Editing a nanobody against a Verrucomicrobiota acyltransferase

An arginine on a helix, one of three in a row, was the most distinctive residue of this site on acyl-ACP--UDP-N-acetylglucosamine O-acyltransferase from Verrucomicrobiota. None of these binders was made or assayed, so structures and binding effects alike are predictions.

Target sequence: MADIHPTAIVSSEAKIAPDVVIGAYAIVEGSVEIGAGSRLESHSIVKEGARLGEGVTIGNFAVISGLPQDLSFDASTPTIARIGKGTTVREGVTVNRATKEGKETVVGEDCFLMAEAHVGHDCQVGSNVVIGNSSLLGGHVFVGDRTFIGGGAAVHQFCRVGEGVMFGGQSTTTMDVAPFTMFAERNALFGLNLVGLRRRGFSRDTIAMLQRCYRSVFMGTGNVRRLAEELLAGEYGEREETRRFLEFFAGGSRGFAKPGRGA

Starting nanobody (VHH, 120 residues): DVQLVESGGGLVQPGGSLRLSCAASGFISVFYEMGWFRQAPGKEREFIGSIILLTGSAFYAVSEKGRFTISRDNSKNTLYLQMNSLRPEDTAVYYCAAYPIFSAGDDDYWGQGTLVTVSS

Folding the sequences together gives this model.
Amino acid sequence: MADIHPTAIVSSEAKIAPDVVIGAYAIVEGSVEIGAGSRLESHSIVKEGARLGEGVTIGNFAVISGLPQDLSFDASTPTIARIGKGTTVREGVTVNRATKEGKETVVGEDCFLMAEAHVGHDCQVGSNVVIGNSSLLGGHVFVGDRTFIGGGAAVHQFCRVGEGVMFGGQSTTTMDVAPFTMFAERNALFGLNLVGLRRRGFSRDTIAMLQRCYRSVFMGTGNVRRLAEELLAGEYGEREETRRFLEFFAGGSRGFAKPGRGA
Amino acid sequence: DVQLVESGGGLVQPGGSLRLSCAASGFISVFYEMGWFRQAPGKEREFIGSIILLTGSAFYAVSEKGRFTISRDNSKNTLYLQMNSLRPEDTAVYYCAAYPIFSAGDDDYWGQGTLVTVSS
Repeated sequence: MADIHPTAIVSSEAKIAPDVVIGAYAIVEGSVEIGAGSRLESHSIVKEGARLGEGVTIGNFAVISGLPQDLSFDASTPTIARIGKGTTVREGVTVNRATKEGKETVVGEDCFLMAEAHVGHDCQVGSNVVIGNSSLLGGHVFVGDRTFIGGGAAVHQFCRVGEGVMFGGQSTTTMDVAPFTMFAERNALFGLNLVGLRRRGFSRDTIAMLQRCYRSVFMGTGNVRRLAEELLAGEYGEREETRRFLEFFAGGSRGFAKPGRGA
Repeated sequence: DVQLVESGGGLVQPGGSLRLSCAASGFISVFYEMGWFRQAPGKEREFIGSIILLTGSAFYAVSEKGRFTISRDNSKNTLYLQMNSLRPEDTAVYYCAAYPIFSAGDDDYWGQGTLVTVSS
């Protein structure tokens, strides 16, 4: 049975699972679904189109499923913001719903969105992602699984940040960031996230193959998409980890961050 | 100041089981992972599995899937490794570690290790 504070304003059309706790002065609009065991802290706002998984925490003053910050958006358009199971959303976080009917802004499972982070409309954020304090994802941003974005960072709209990236605090990208890399400053890679890869159980052989892929793509002569495609046709396309690294270069529209000085 | 102390190692026959413990003293940030590693004689240290303190999510090396289980219940500062179906190849010193999820390696804590010998 849900535990709803008397001062909360909850639409009768909201679908609220058992064992949900809704704090004082929280607002839950219609066309909202809240999974079992989730907790909405006092003064949180869950707007139309929100889909919260099980065990989700929505912090004080957070706004889930707010309107896209796009002047052309028709507010009557039925779009979704989805928060995956086990994700914690801290104080003042904003997650905008998607811009097109039937589309969703997605934050995956077991993520941690630190205070005042922003997830723009149509973002696709994976699972086990940490987004640091006051970090900003523009619209249509992709963030791969297990990526950590440090505080005060910014990801320009339409950029993709691959899986397993260490994205430095107060850093900015206007370009795609390859998986398994360290990113910092502005559009700069500082090698593979070696420590993270080792701690995830990647073998020494796999890491060595990834390092060769990294050097071939970024230090090679020619277009990075082309170089990655060629590597995929060979032995590196046969191993899952190097294939995931190389396949990243087949997509995106923002170009790719490249090794910085001394990388 | 954080100290990690492993215990529970010893001699076990092939096919047997052991449960290792890692007791942590001091404060460990929720932005840390705690994990188990091992190092066999003449080999490099290898990852076994870990838990992200913030989310409770557990991760395992592919080679150890299904035989080993990592847990952190019952104690806010104790990590466990349950090892089943042990083989002679599992003979190693087992280390507990705590490290930032976003680390470049600077702020890691390591235990001194506990020896596991699997011998018929």

Numbering runs sequentially along each chain, with no antibody scheme. Each step was made on the best design up to that point, called the baseline. The starting design had no reliable pose on the target.

1. Relative to the baseline, F102G in CDR3 made the nanobody a poorer predicted binder. Glycine removed an aromatic ring and allowed more backbone freedom, but neither version could be placed with confidence, so contacts could not explain the result. F102 stayed.

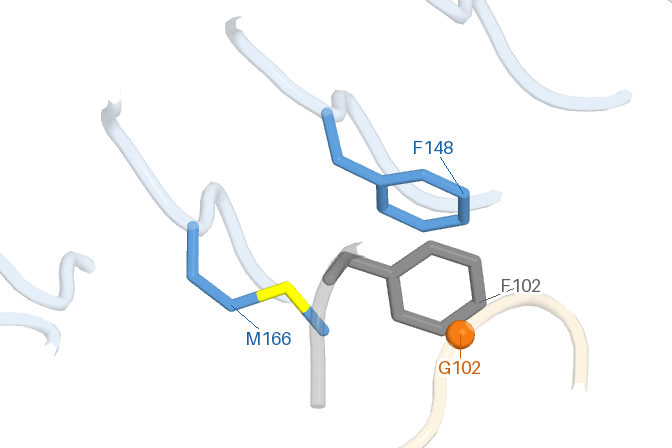
F102G near target F148 and M166, with the old binder laid onto the new pose, the old side chain in gray, the new residue in orange and target residues in blue. Only one of the repeated predictions is pictured each time, with dashes for its possible hydrogen bonds; the discussion ignores those that don't recur across predictions.

2. F102I made predicted binding weaker. Isoleucine kept the position hydrophobic while trading the ring for a branched chain. The pose was still unsettled, leaving the cause unknown, and the edit was dropped.

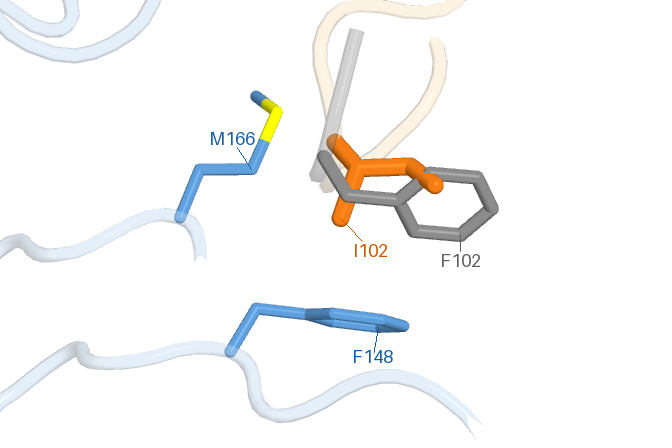
F102I beside target F148 and M166.

3. Once Y99D was made in CDR3, the binder was expected to grip more loosely than the baseline. A short acid replaced a large aromatic, again with no trustworthy pose to interpret. The starting design remained the baseline.

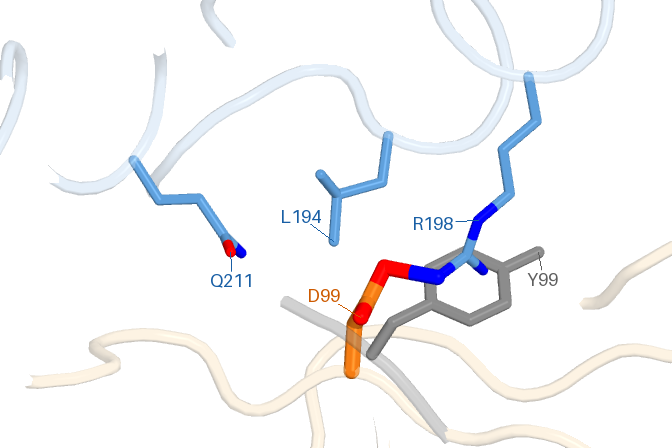
Y99D near target L194, R198 and Q211, with the old binder laid onto the new pose.

4. According to the model, G105L in CDR3 likely enhanced binding. A credible pose appeared, with a backbone hydrogen bond between binder L105 and target R199. Leucine allows fewer conformations than glycine, so it may have helped by steadying the loop. The edit was kept.

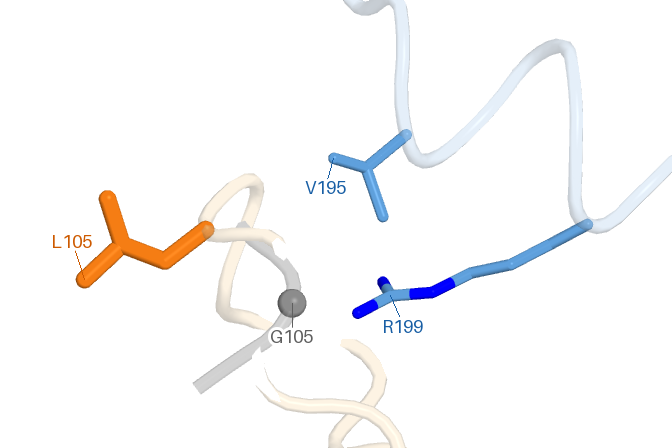
G105L with target V195 and R199.

5. Introducing I52R into CDR2 greatly increased predicted affinity. Isoleucine had rested against target F148, whereas arginine hydrogen-bonded to the backbone of target N128, despite the like charge of target R146 nearby. Binder S57 gained a hydrogen bond and packing with target D110, while binder L54 left target V130 and binder F102 left target M114 and V130. The new polar anchoring plausibly outweighed the lost hydrophobic contact, and R52 was carried forward.

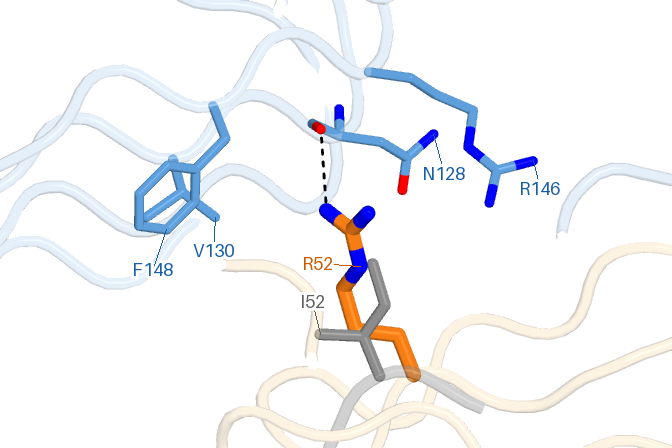
I52R among target N128, V130, R146 and F148.

6. With Y99K swapped in, the nanobody ended up a far weaker predicted binder. The tyrosine had lain against target R199 and hydrogen-bonded to its backbone; with lysine, no dependable pose remained. An aromatic ring probably suited that arginine better than a charged side chain, consistent with the earlier Y99D result. Y99 stayed.

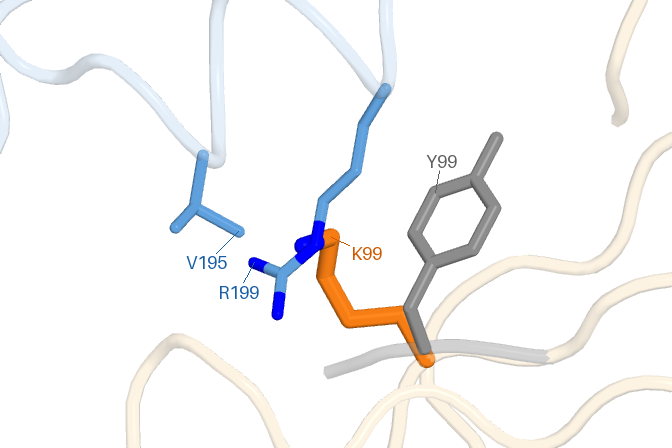
Y99K near target V195 and R199, with the variant laid onto the earlier design's pose.

7. Relative to the baseline, S57A in CDR2 made a better predicted binder. Serine had hydrogen-bonded to target D110 and N128, and alanine kept only the packing against D110. The contacts did not explain the gain, though those bonds may not have repaid the cost of stripping water from the hydroxyl. A57 joined the baseline.

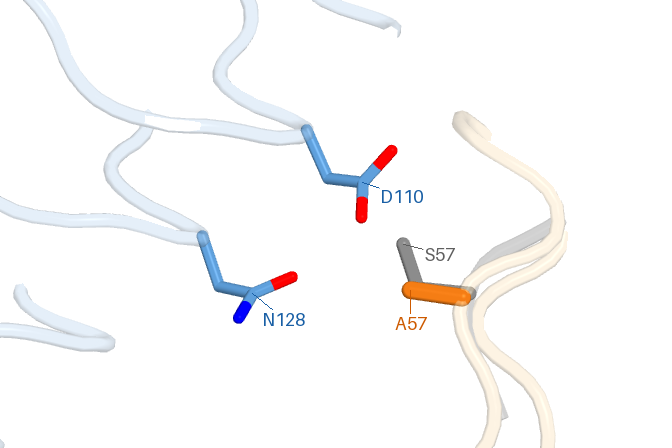
S57A beside target D110 and N128.

8. I101D in CDR3 made computed binding much weaker. Isoleucine had sat against target F148, and the aspartate variant could not be placed reliably. A carboxylate was presumably a poor partner for that nonpolar ring, and the edit was discarded.

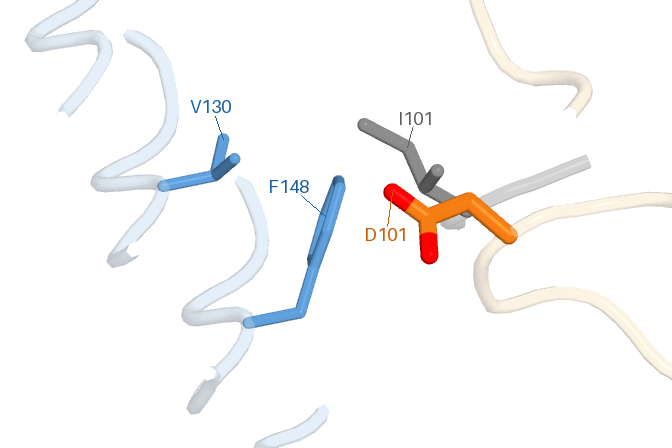
I101D with target V130 and F148.

9. Once D107N was made in CDR3, the binder was predicted to grip far more loosely. Aspartate had formed a salt bridge with target R199, while the similarly sized but neutral asparagine made no lasting contact. Binder L105 also lost its backbone bond to R199, although binder F102 gained contact with target M166. The charge seemed to help hold this version of the loop in place, and D107 stayed.

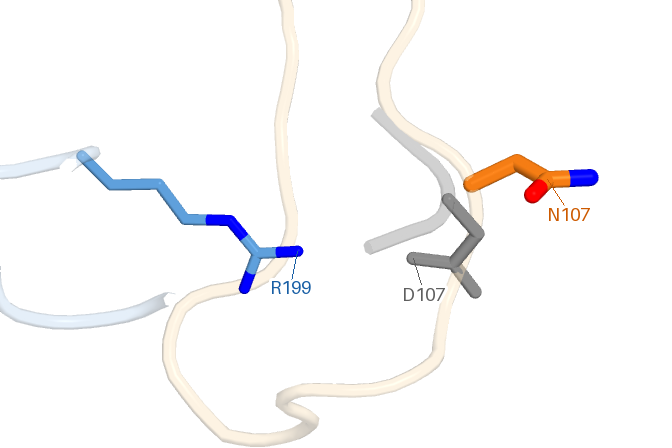
D107N near target R199.

10. Going by the model, F59D in CDR2 likely diminished binding sharply. Phenylalanine had covered target N128 and R146. Aspartate still touched R146 and added a salt bridge to it, but lost N128. The ring's broad surface was apparently worth more than the new ion pair, so F59 was retained.

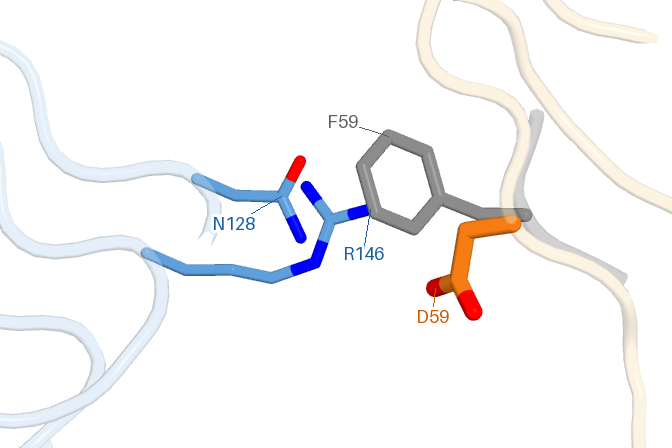
F59D beside target N128 and R146.

11. Introducing E33G into CDR1 greatly decreased predicted affinity. Glutamate had made a salt bridge with target R146, and with glycine the pose became uncertain. That acid may also have eased the repulsion between target R146 and binder R52, though added flexibility could have contributed to the loss. The edit was dropped.

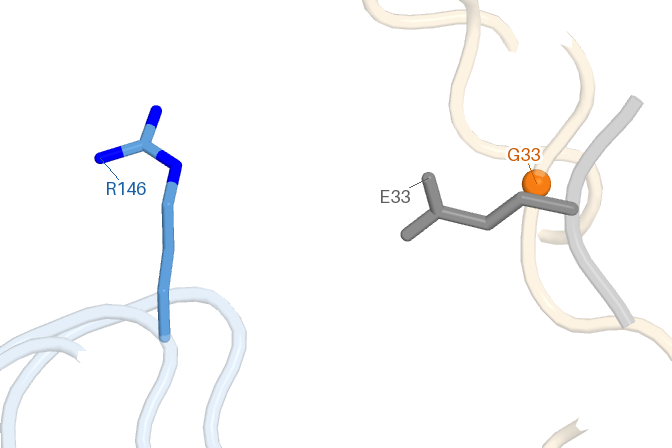
E33G near target R146.

12. With L54I/P100K/F102G swapped in across CDR2 and CDR3, the nanobody ended up a much weaker binder in the model. Binder position 54 still met target F112, and position 100 kept its backbone bond to target R199. G102 only grazed target F148 and M166, where phenylalanine had packed against F148. Losing proline's rigidity or adding a positive charge near R199 might have hurt, but no edit was isolated. All three were discarded.

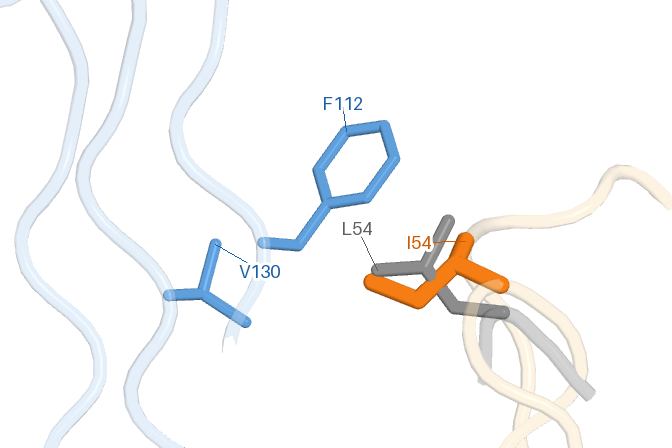
L54I with target F112 and V130.

13. Relative to the baseline, V30P/L54I/F102G made a better predicted binder. Position 30 in CDR1 had no consistent target contact as valine or proline, but neighboring binder F31 gained packing against target F112. I54 and G102 made the same contacts as in step 12, and binder D107 lost its salt bridge to target R199, so that bridge was dispensable here. Proline may have shaped CDR1 favorably, but comparison with step 12 could not separate adding V30P from omitting P100K. All three edits were kept.

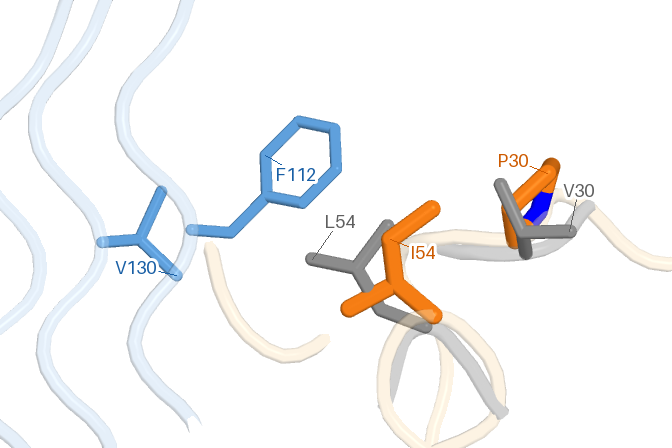
L54I and V30P with target F112 and V130.

14. G102L made predicted binding much weaker. Leucine pressed against target F148 and M166, which glycine had only brushed. However, binder S103 and L105 lost their backbone bonds to target R199, and binder D106 lost its salt bridge to target R198. The local packing seemingly came at the expense of the loop's wider fit, and G102 stayed.

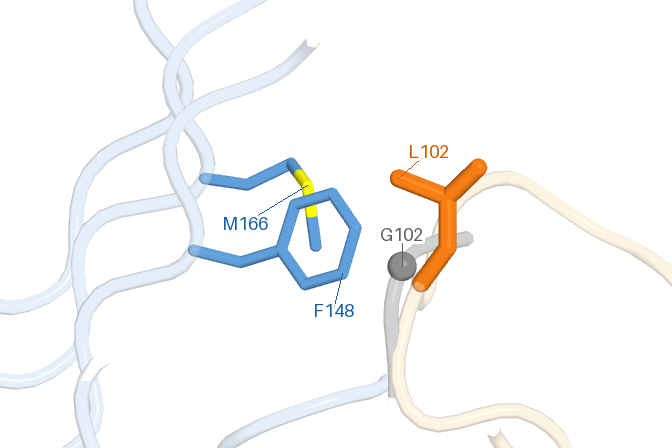
G102L beside target F148 and M166.

15. Once G102A was made, the binder was expected to grip more loosely than the baseline. Alanine also packed against target F148 and M166, yet the same two backbone bonds disappeared, as did binder T55's contact with target D110. Since even a methyl group did this, the loop in this background may have needed a conformation most accessible to glycine. The edit was dropped.

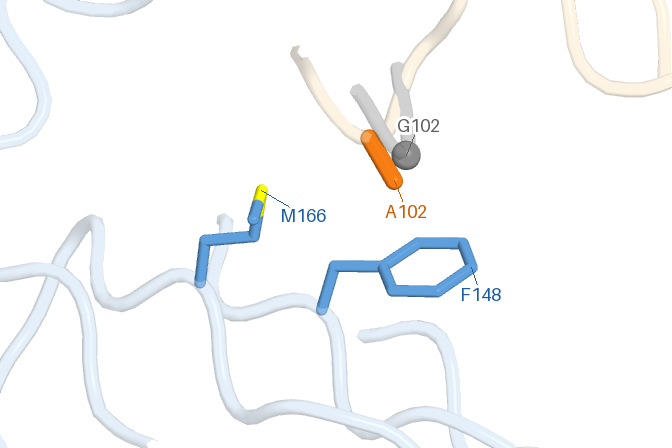
G102A beside target F148 and M166.

The best design overall came from step 13 and carried V30P/I52R/L54I/S57A/F102G/G105L. It was predicted to bind far better than the start, with a confidently modelled interface.

Final sequence: DVQLVESGGGLVQPGGSLRLSCAASGFISPFYEMGWFRQAPGKEREFIGSIRLITGAAFYAVSEKGRFTISRDNSKNTLYLQMNSLRPEDTAVYYCAAYPIGSALDDDYWGQGTLVTVSS

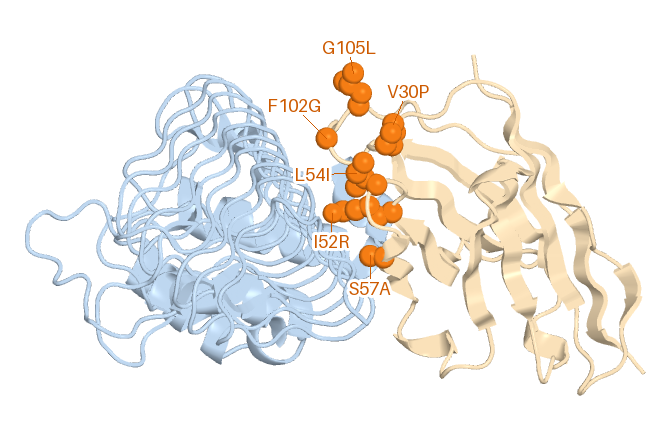
The whole final complex, with the target in pale blue, the binder in pale orange and side chains that differ from the start as orange spheres.

The predictions favored a CDR3 fitted around target R199, with an aromatic Y99 against it and backbone hydrogen bonds from binder P100, S103 and L105. Acids complemented this basic region: binder D108 paired with target R199, D106 with target R198 and framework E44 with target R204, although none of those three was edited. At target R146 and N128, the favored binder residues were an acidic E33, an aromatic F59 and a long hydrogen-bond donor, R52. Nonpolar side chains covered the target's aromatics, with binder I101 on F148 and binder F31 and I54 on F112, while a small A57 suited the spot beside target D110.

The predictions argued against lysine or aspartate at binder position 99, aspartate at 59 or 101, and removing the acid at 33 or, while it bridged to the target, at 107. Position 102 depended on context: glycine lost to phenylalanine in the starting design but beat alanine and leucine in the final one, where extra packing did not make up for lost backbone bonds to target R199.